# Side-chain swaps in a minibinder against a thioredoxin-like protein

The starting design was a helical minibinder of 74 residues, set against a thioredoxin-like fold domain-containing protein from Pristionchus entomophagus. All structures were computed, and each verdict on binding is a prediction from a modelled interface, not a measurement.

Target sequence: MSKFADMELVIADGRRVDAAAHLQGKIMALYLVDVDEEACSTLTRTLNDLEHKLEVAGKPFEVIVMSADREEKRLIESSFGMRQWSRFDGMTMIEPLRDEYNMFEAPALRIVNSDGTVVSDMAVEELQHFADGGTSATDLYEEWKSNELMDD

Starting design: PLNDDELYEASHALLKEVFDVIDEDPDRAIEILEEGIEELAKRAKNQELEAEYARQLIGIVNYLLAKKAAEENQ

Computed backbone of the complex, before any changes:
């Protein structure tokens, strides 16, 4: 049923949770990050700002970090500074997701709904527009919600 | 005093110092963490942001120590 069945997340407070249950009803950002890439530092800060504003607005949104590295400490480094960010537990769980969503080089970003459907693959550009003040956090979220079906 | 970007970088560097020792000497990792958080609290311009980074650092260390303890009991 869910693309996240049999997967676990480690959420910001360190607890392990069932991914499908935790992500039910949320829009999520799948973020492939490399802490050594300068471009990632800008996107990370923008995503953190977006997540915070959506949390304040009560919009169910979560950032899920996937590191290019296969070490857990590197994944933890990738999420540091992000108050509500999660990561998938176990480096072996990441590769099928990277293949499915075509996320091979950092930075990569996909906006996905709770059933695993991509609702935006232009998310880097959308975040840049948000960072420039061209859209609000809630307007961007609502655009993603309205795009749950690709109808082009 | 540290601005927000400098505070992030210093907090991240503290995390890496803790990572260097936490597997081999967890008591030393805790000492490094506690001393580092205290120093950052003295230097940070944005105390609310410093408290958030400190909370994350503590949560990460608690997570890793709990995971290690669970693995040793299995």
């Amino acid at each position: 049923m869910s693309k996240f069945a049999d997967m676990e997340l480690v959420i910001a407070d360190g607890r392990r949770v069932d991914a499908a249950a935790h992500l039910q009803g949320k829009i999520m950002a799948l973020y492939l990050v490399d802490v050594d890439e300068e471009a990632c530092s800008t996107l990370t800060r923008t995503l953190n700002d977006l997540e915070h504003k959506l949390e304040v607005a009560g919009k169910p949104f979560e950032v899920i970090v996937m590191s290019a590295d296969r070490e857990e400490k590197r994944l933890i480094e990738s999420s540091f500074g992000m108050r509500q960010w999660s990561r998938f537990d176990g480096m072996t769980m990441i590769e099928p997701l990277r293949d499915e969503y075509n996320m091979f080089e950092a930075p990569a970003l996909r906006i996905v709904n709770s059933d695993g459907t991509v609702v935006s693959d232009m998310a880097v550009e959308e975040l840049q527009h948000f960072a420039d003040g061209g859209t609000s956090a809630t307007d961007l979220y609502e655009e993603w919600k309205s795009n749950e079906l690709m109808d082009d | 005093p540290l601005n927000d970007d400098e505070l992030y970088e210093a907090s991240h560097a503290l995390l890496k110092e803790v990572f260097d020792v936490i597997d081999e000497d967890p008591d030393r990792a805790i000492e490094i963490l506690e001393e580092g958080i205290e120093e950052l609290a003295k230097r940070a311009k944005n105390q609310e942001l410093e408290a958030e980074y400190a909370r994350q650092l503590i949560g990460i260390v608690n997570y890793l120590l709990a995971k290690k303890a669970a693995e040793e009991n299995q």

Binder helices 1 and 3 surrounded the target's loop residue Phe80 with Tyr8, Ser11, His12, Leu15, Tyr53, Gln56 and Leu57. Binder Phe19 and Ile60 covered target Ile76, while binder Lys16, Asp23 and Lys67 formed salt bridges with target Glu77, Lys73 and Glu72, respectively. Below, residues belong to the binder unless assigned to the target.

## Asp23Tyr and Leu57Asp

Asp23 paired with target Lys73, and Leu57 lay against target Phe80. Swapping both greatly diminished predicted binding. No reliable pose emerged, perhaps because a salt bridge was removed and a charge placed beside the aromatic ring.

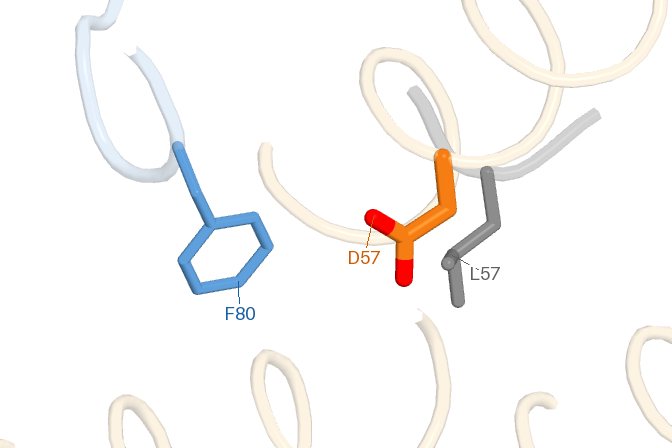
Leu57Asp beside target Phe80, with the old side chain gray, the new one orange and the target blue. In every panel, a dashed line is a polar contact in that particular model; only those that persist from model to model count as bonds in the text.

## Ser11Ala

Ser11, in helix 1, touched target Phe80. The alanine mutant brought no real predicted gain or loss and was set aside. Alanine, similarly small, kept the contact, and Glu52 gained one with target Arg83.

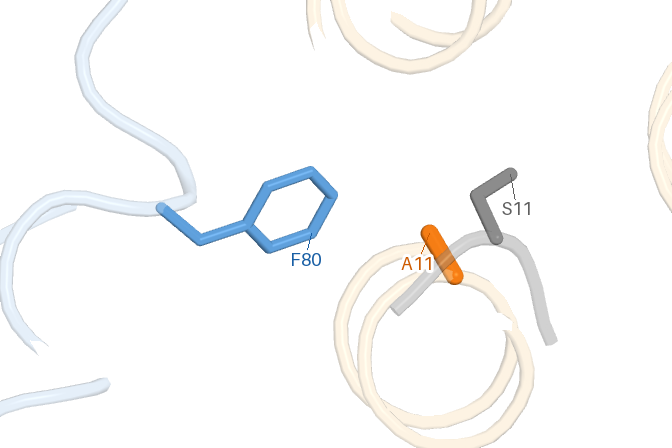
Ser11Ala beside target Phe80.

## Tyr8Lys

Tyr8 also rested on target Phe80. By the model's reckoning, the lysine mutant bound about as well as the incumbent, the best design so far, which stayed. Lysine only grazed Phe80, suggesting that this contact mattered little here.

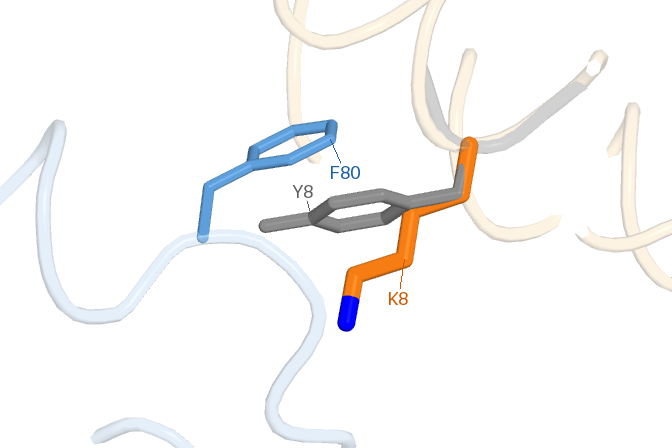
Tyr8Lys near target Phe80, with the old binder overlaid on the new pose.

## Leu15Asn

Leu15 lay against target Phe80. Predicted binding was diminished by the swap to asparagine. The mutant could not be placed with confidence; a polar amide probably made a poor neighbour for the nonpolar ring.

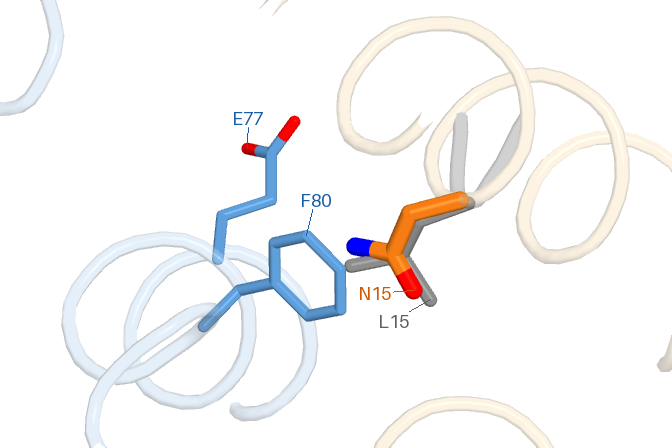
Leu15Asn laid onto the earlier pose, with target Glu77 and Phe80.

## Leu15Lys and Gln56Ala

Both residues touched target Phe80, and Gln56 hydrogen-bonded to the backbone of target Gly81 and Met82. The mutant was dropped, with far worse predicted binding. It had no dependable pose, which could reflect a buried charge, lost hydrogen bonds or both.

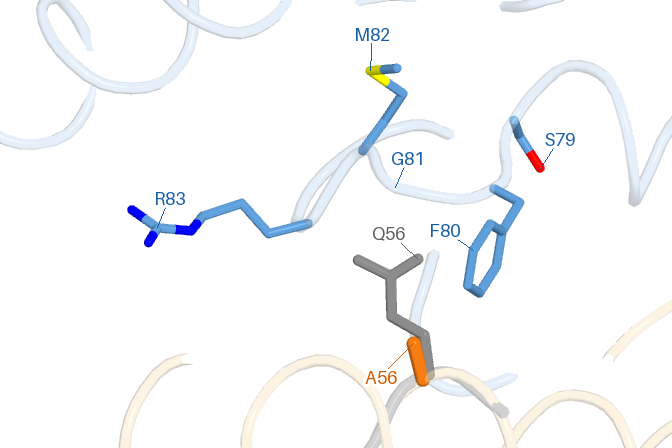
Gln56Ala laid onto the earlier pose, with target Ser79 through Arg83.

## Glu9Lys

Glu9, in helix 1, had no steady target contact. The model rated the lysine mutant a stronger binder, and it became the incumbent. Lys9 formed a salt bridge with target Glu38, Asp5 formed one with target Arg45, and Tyr8 reached target Ser41. Phe19 and Tyr63 lost contact with target Ile76 and Val10, respectively. Reversing the charge probably secured the start of helix 1 against this additional patch.

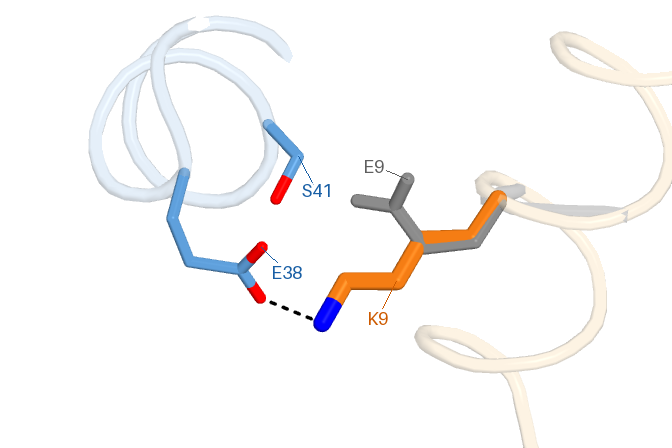
Glu9Lys with target Glu38 and Ser41, the old binder overlaid on the new pose.

## Lys16Tyr and Lys67Glu

Lys16 now paired with target Asp36 and touched target Glu77, though close to the like charge of target Arg74. Lys67 paired with target Glu72. Together, the swaps sharply reduced predicted binding. The pose became uncertain, plausibly because acidic target residues lost both lysine partners.

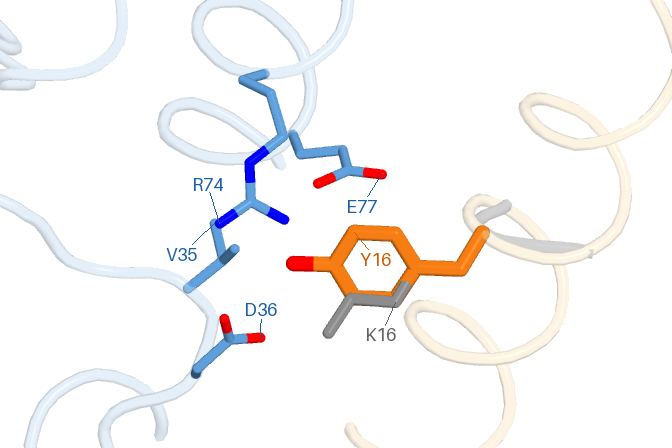
Lys16Tyr laid onto the earlier pose, with target Asp36, Arg74 and Glu77.

## Leu64Gln

Leu64, in helix 3, leaned on target Lys73. The glutamine mutant was discarded as a far worse predicted binder. Gln64 merely brushed target Ile76, suggesting that this edge needed nonpolar packing.

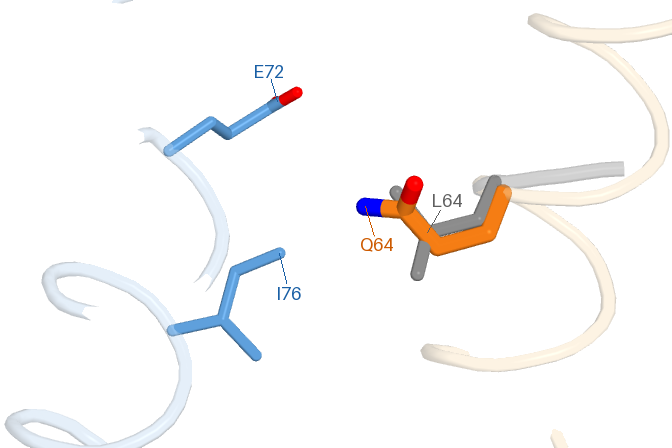
Leu64Gln with target Glu72 and Ile76, the old binder overlaid on the new pose.

## Tyr8Glu and Ile22His

Tyr8 now touched target Ser41, Arg45, Phe80 and Gly81, while Ile22 scarcely reached target Lys73. The mutant was modelled as weaker than the incumbent. Neither new residue held a contact, and the pose shifted, restoring Phe19 to target Ile76 but breaking the Asp5 and Lys9 salt bridges. The tyrosine may have come to support that patch.

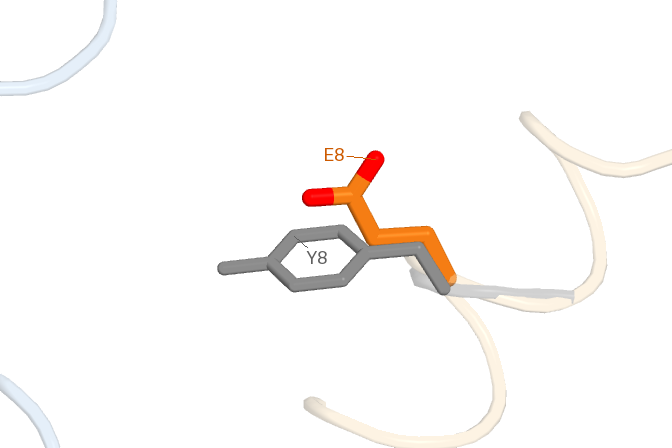
Tyr8Glu in overlay, with no target residue close enough to draw.

## Leu57Tyr and Ile60Phe

Leu57 and Ile60 met target Phe80 and Ile76, respectively. Predicted binding was greatly weakened by making both aromatic. No convincing pose was found; the larger rings may have overcrowded the face of helix 3.

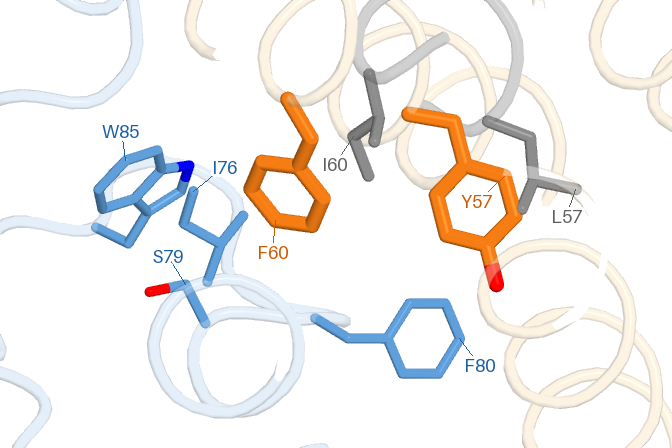
Leu57Tyr and Ile60Phe with target Ile76, Ser79, Phe80 and Trp85.

## His12Phe and Lys42Ala

His12 touched target Val35 and Phe80 and hydrogen-bonded to the backbone of target Glu77. Lys42, in helix 2, had no steady contact. With far better predicted binding, this mutant was kept as the incumbent.

Phe12 nestled among the same target residues. Phe19 regained target Ile76 and Tyr53 reached target Gly81, although Lys16 lost target Asp36. A more hydrophobic ring plausibly suited the site, but neither swap was tested alone.

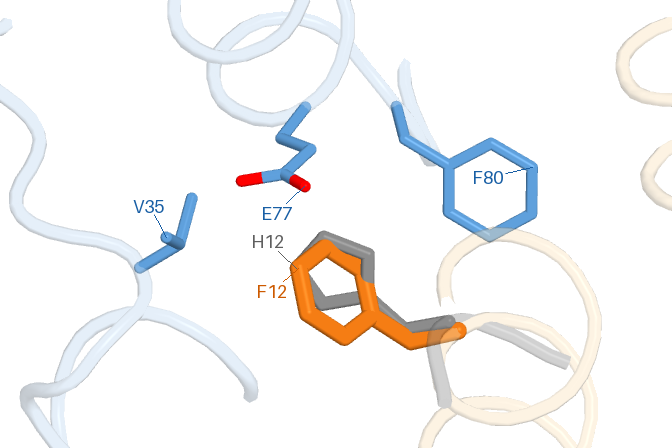
His12Phe among target Val35, Glu77 and Phe80.

## Ser11Ala and Phe12Ala

Ser11 touched target Phe80, and Phe12 spanned target Val35, Glu77 and Phe80. By the model's estimate, the double alanine mutant was far weaker than the incumbent. Both alanines touched only Phe80. Losing the ring's reach may have hurt, though the serine swap could also have contributed.

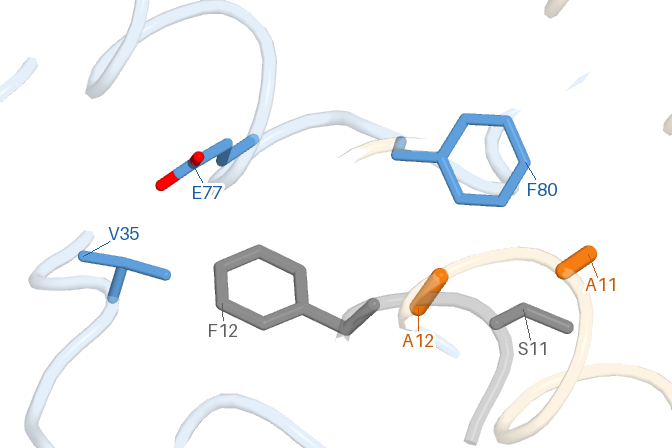
Ser11Ala and Phe12Ala with target Val35, Glu77 and Phe80.

## Ser11Ala with Phe12 retained

Ser11, still against target Phe80, was next swapped alone. This time predicted binding was greatly diminished. Alanine kept the contact, but Tyr8 left target Ser41 and Arg45, and Lys9 lost target Glu38. The local contact did not explain this; a once-neutral swap apparently depended on the surrounding design.

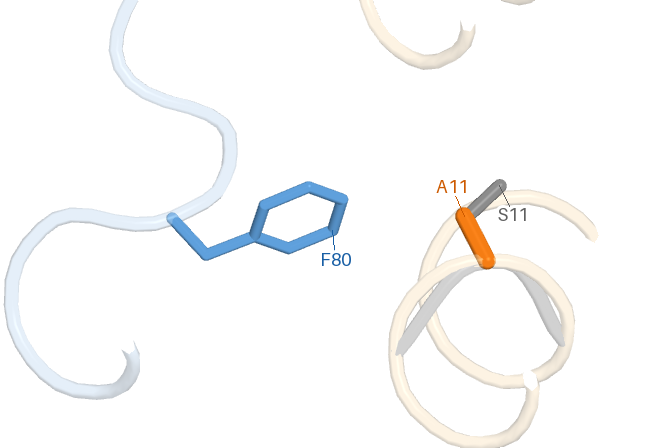
Ser11Ala beside target Phe80, the old binder overlaid on the new pose.

## Asp5Gln

Asp5 formed a salt bridge with target Arg45. The glutamine mutant was dropped, its computed binding far worse. Gln5 made no steady contact, and although Tyr63 regained target Val10, the same Tyr8 and Lys9 contacts disappeared. The negative charge probably helped pin down this end of helix 1.

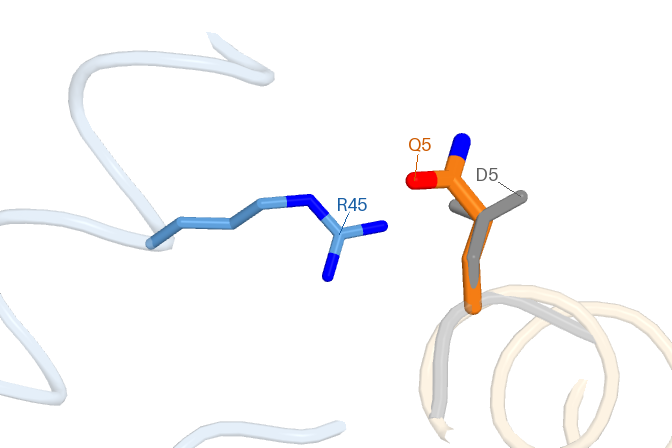
Asp5Gln near target Arg45, the old binder overlaid on the new pose.

## Ile22Lys and Tyr53Asn

Ile22 grazed target Lys73, and Tyr53 covered target Phe80 and Gly81. The model judged the mutant much weaker than the incumbent. Its placement was unresolved, possibly through lost aromatic packing or repulsion between the lysines.

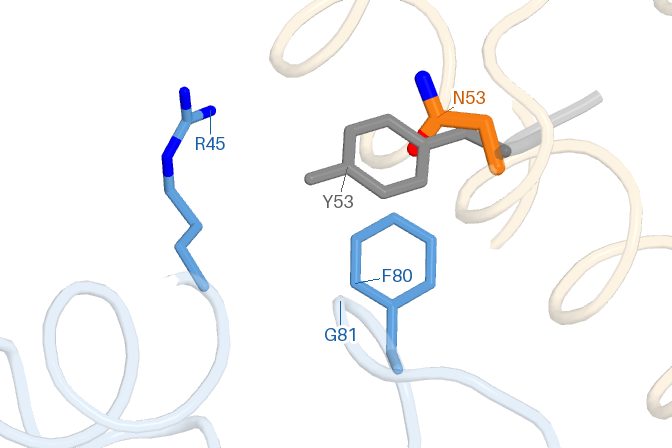
Tyr53Asn with target Arg45, Phe80 and Gly81.

## Phe19Glu and Leu57Ala

Phe19 lay across target Lys73, Ile76 and Glu77, and Leu57 against target Phe80. Predicted binding fell steeply with these swaps. Glu19 retained only Ile76, and Ala57 hardly reached Phe80. Ile60 gained contact with that ring, apparently too little to replace the lost hydrophobic surface.

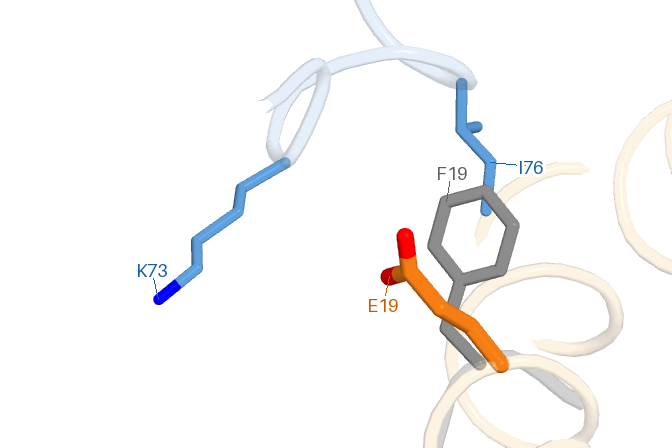
Phe19Glu with target Lys73 and Ile76, the old binder overlaid on the new pose.

## Gln56Arg and Lys67Ser

Gln56 bonded to the backbone of target Gly81 and Met82, and Lys67 paired with target Glu72. The mutant was rejected, with far poorer predicted binding. Arg56 made backbone hydrogen bonds to target Phe80, Met82 and Arg83, but Ser67 only skimmed target Arg16. Losing the Lys67 and Lys9 salt bridges, along with some Tyr8 packing, probably outweighed the new bonds.

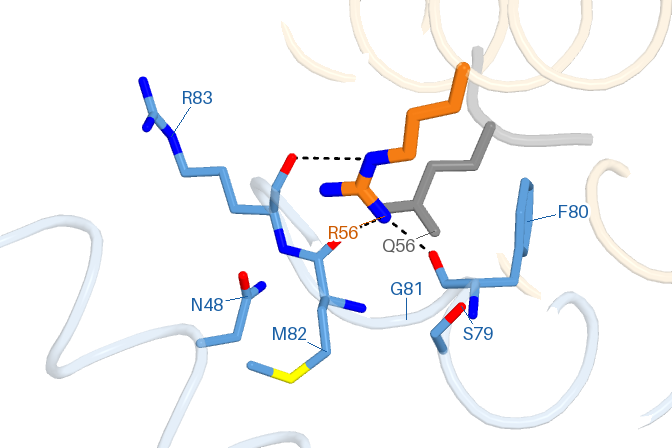
Gln56Arg with target Asn48 and Ser79 through Arg83.

## Gln56Tyr

Gln56, which also rested on target Phe80 and Gly81, was then swapped alone. As modelled, the tyrosine mutant was far weaker than the incumbent. It kept that packing but bonded instead to the backbone of target Ser79, and Tyr53 lost target Phe80. Glutamine's size and amide geometry seemed to fit this loop better.

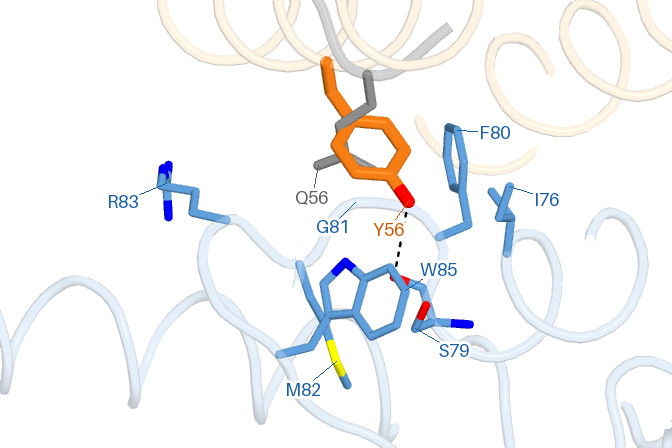
Gln56Tyr with target residues including Ser79, Phe80, Gly81 and Met82.

## Glu38Ala and Glu50Tyr

Neither binder Glu38, in helix 2, nor Glu50, in helix 3, steadily touched the target. Predicted binding was enhanced by the pair of swaps, and the mutant became the incumbent. The new residues made no steady contacts either, leaving the gain unexplained.

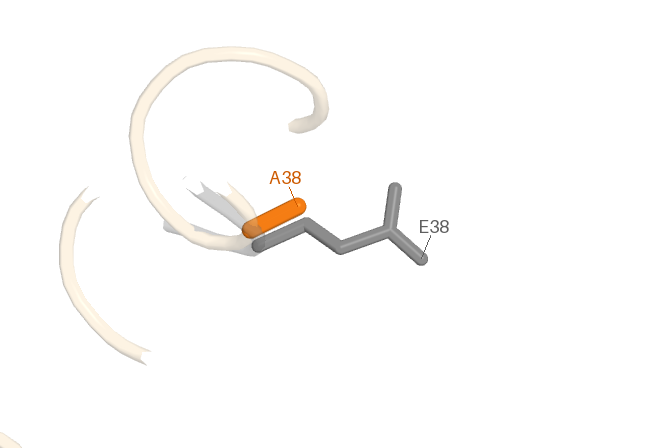
Binder Glu38Ala, with no target residue close enough to draw.

## What the target favored

The best design carried Glu9Lys, His12Phe, Glu38Ala, Lys42Ala and Glu50Tyr. Its interface was confidently modelled, and it was predicted to bind far better than the start.

Final design: PLNDDELYKASFALLKEVFDVIDEDPDRAIEILEEGIAELAARAKNQELYAEYARQLIGIVNYLLAKKAAEENQ

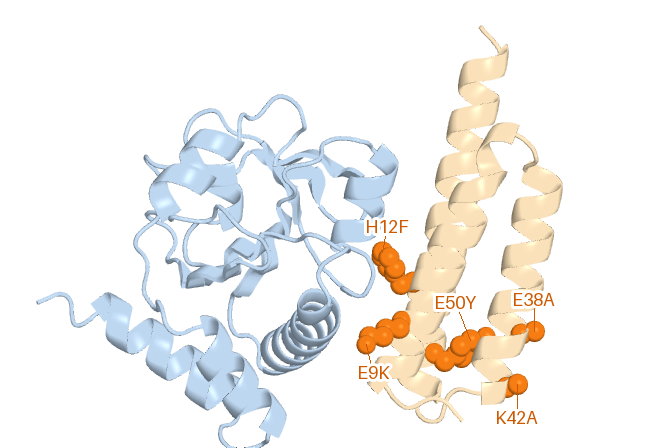
The final complex, with the target pale blue, the binder pale orange and the changed side chains as orange spheres.

The predictions favored a hydrophobic core over target Phe80 and Ile76, with aromatic rings at binder positions 12, 19 and 53 and aliphatic side chains at 15, 57, 60 and 64. Beside it, they favored Gln56 bonding to the target's loop backbone. Around the rim they favored complementary charges: Asp5, Lys9, Lys16, Asp23 and Lys67 facing target Arg45, Glu38, Glu77, Lys73 and Glu72, respectively. Single swaps supported the preferences at 5, 9, 15, 56 and 64; the rest were inferred from contacts and paired swaps.

The predictions argued against putting polar or charged groups in the core, enlarging positions 57 and 60 together, or removing the rim's charges. Once the start of helix 1 was engaged, they also favored keeping Ser11 and probably Tyr8, although both had seemed replaceable in the starting design.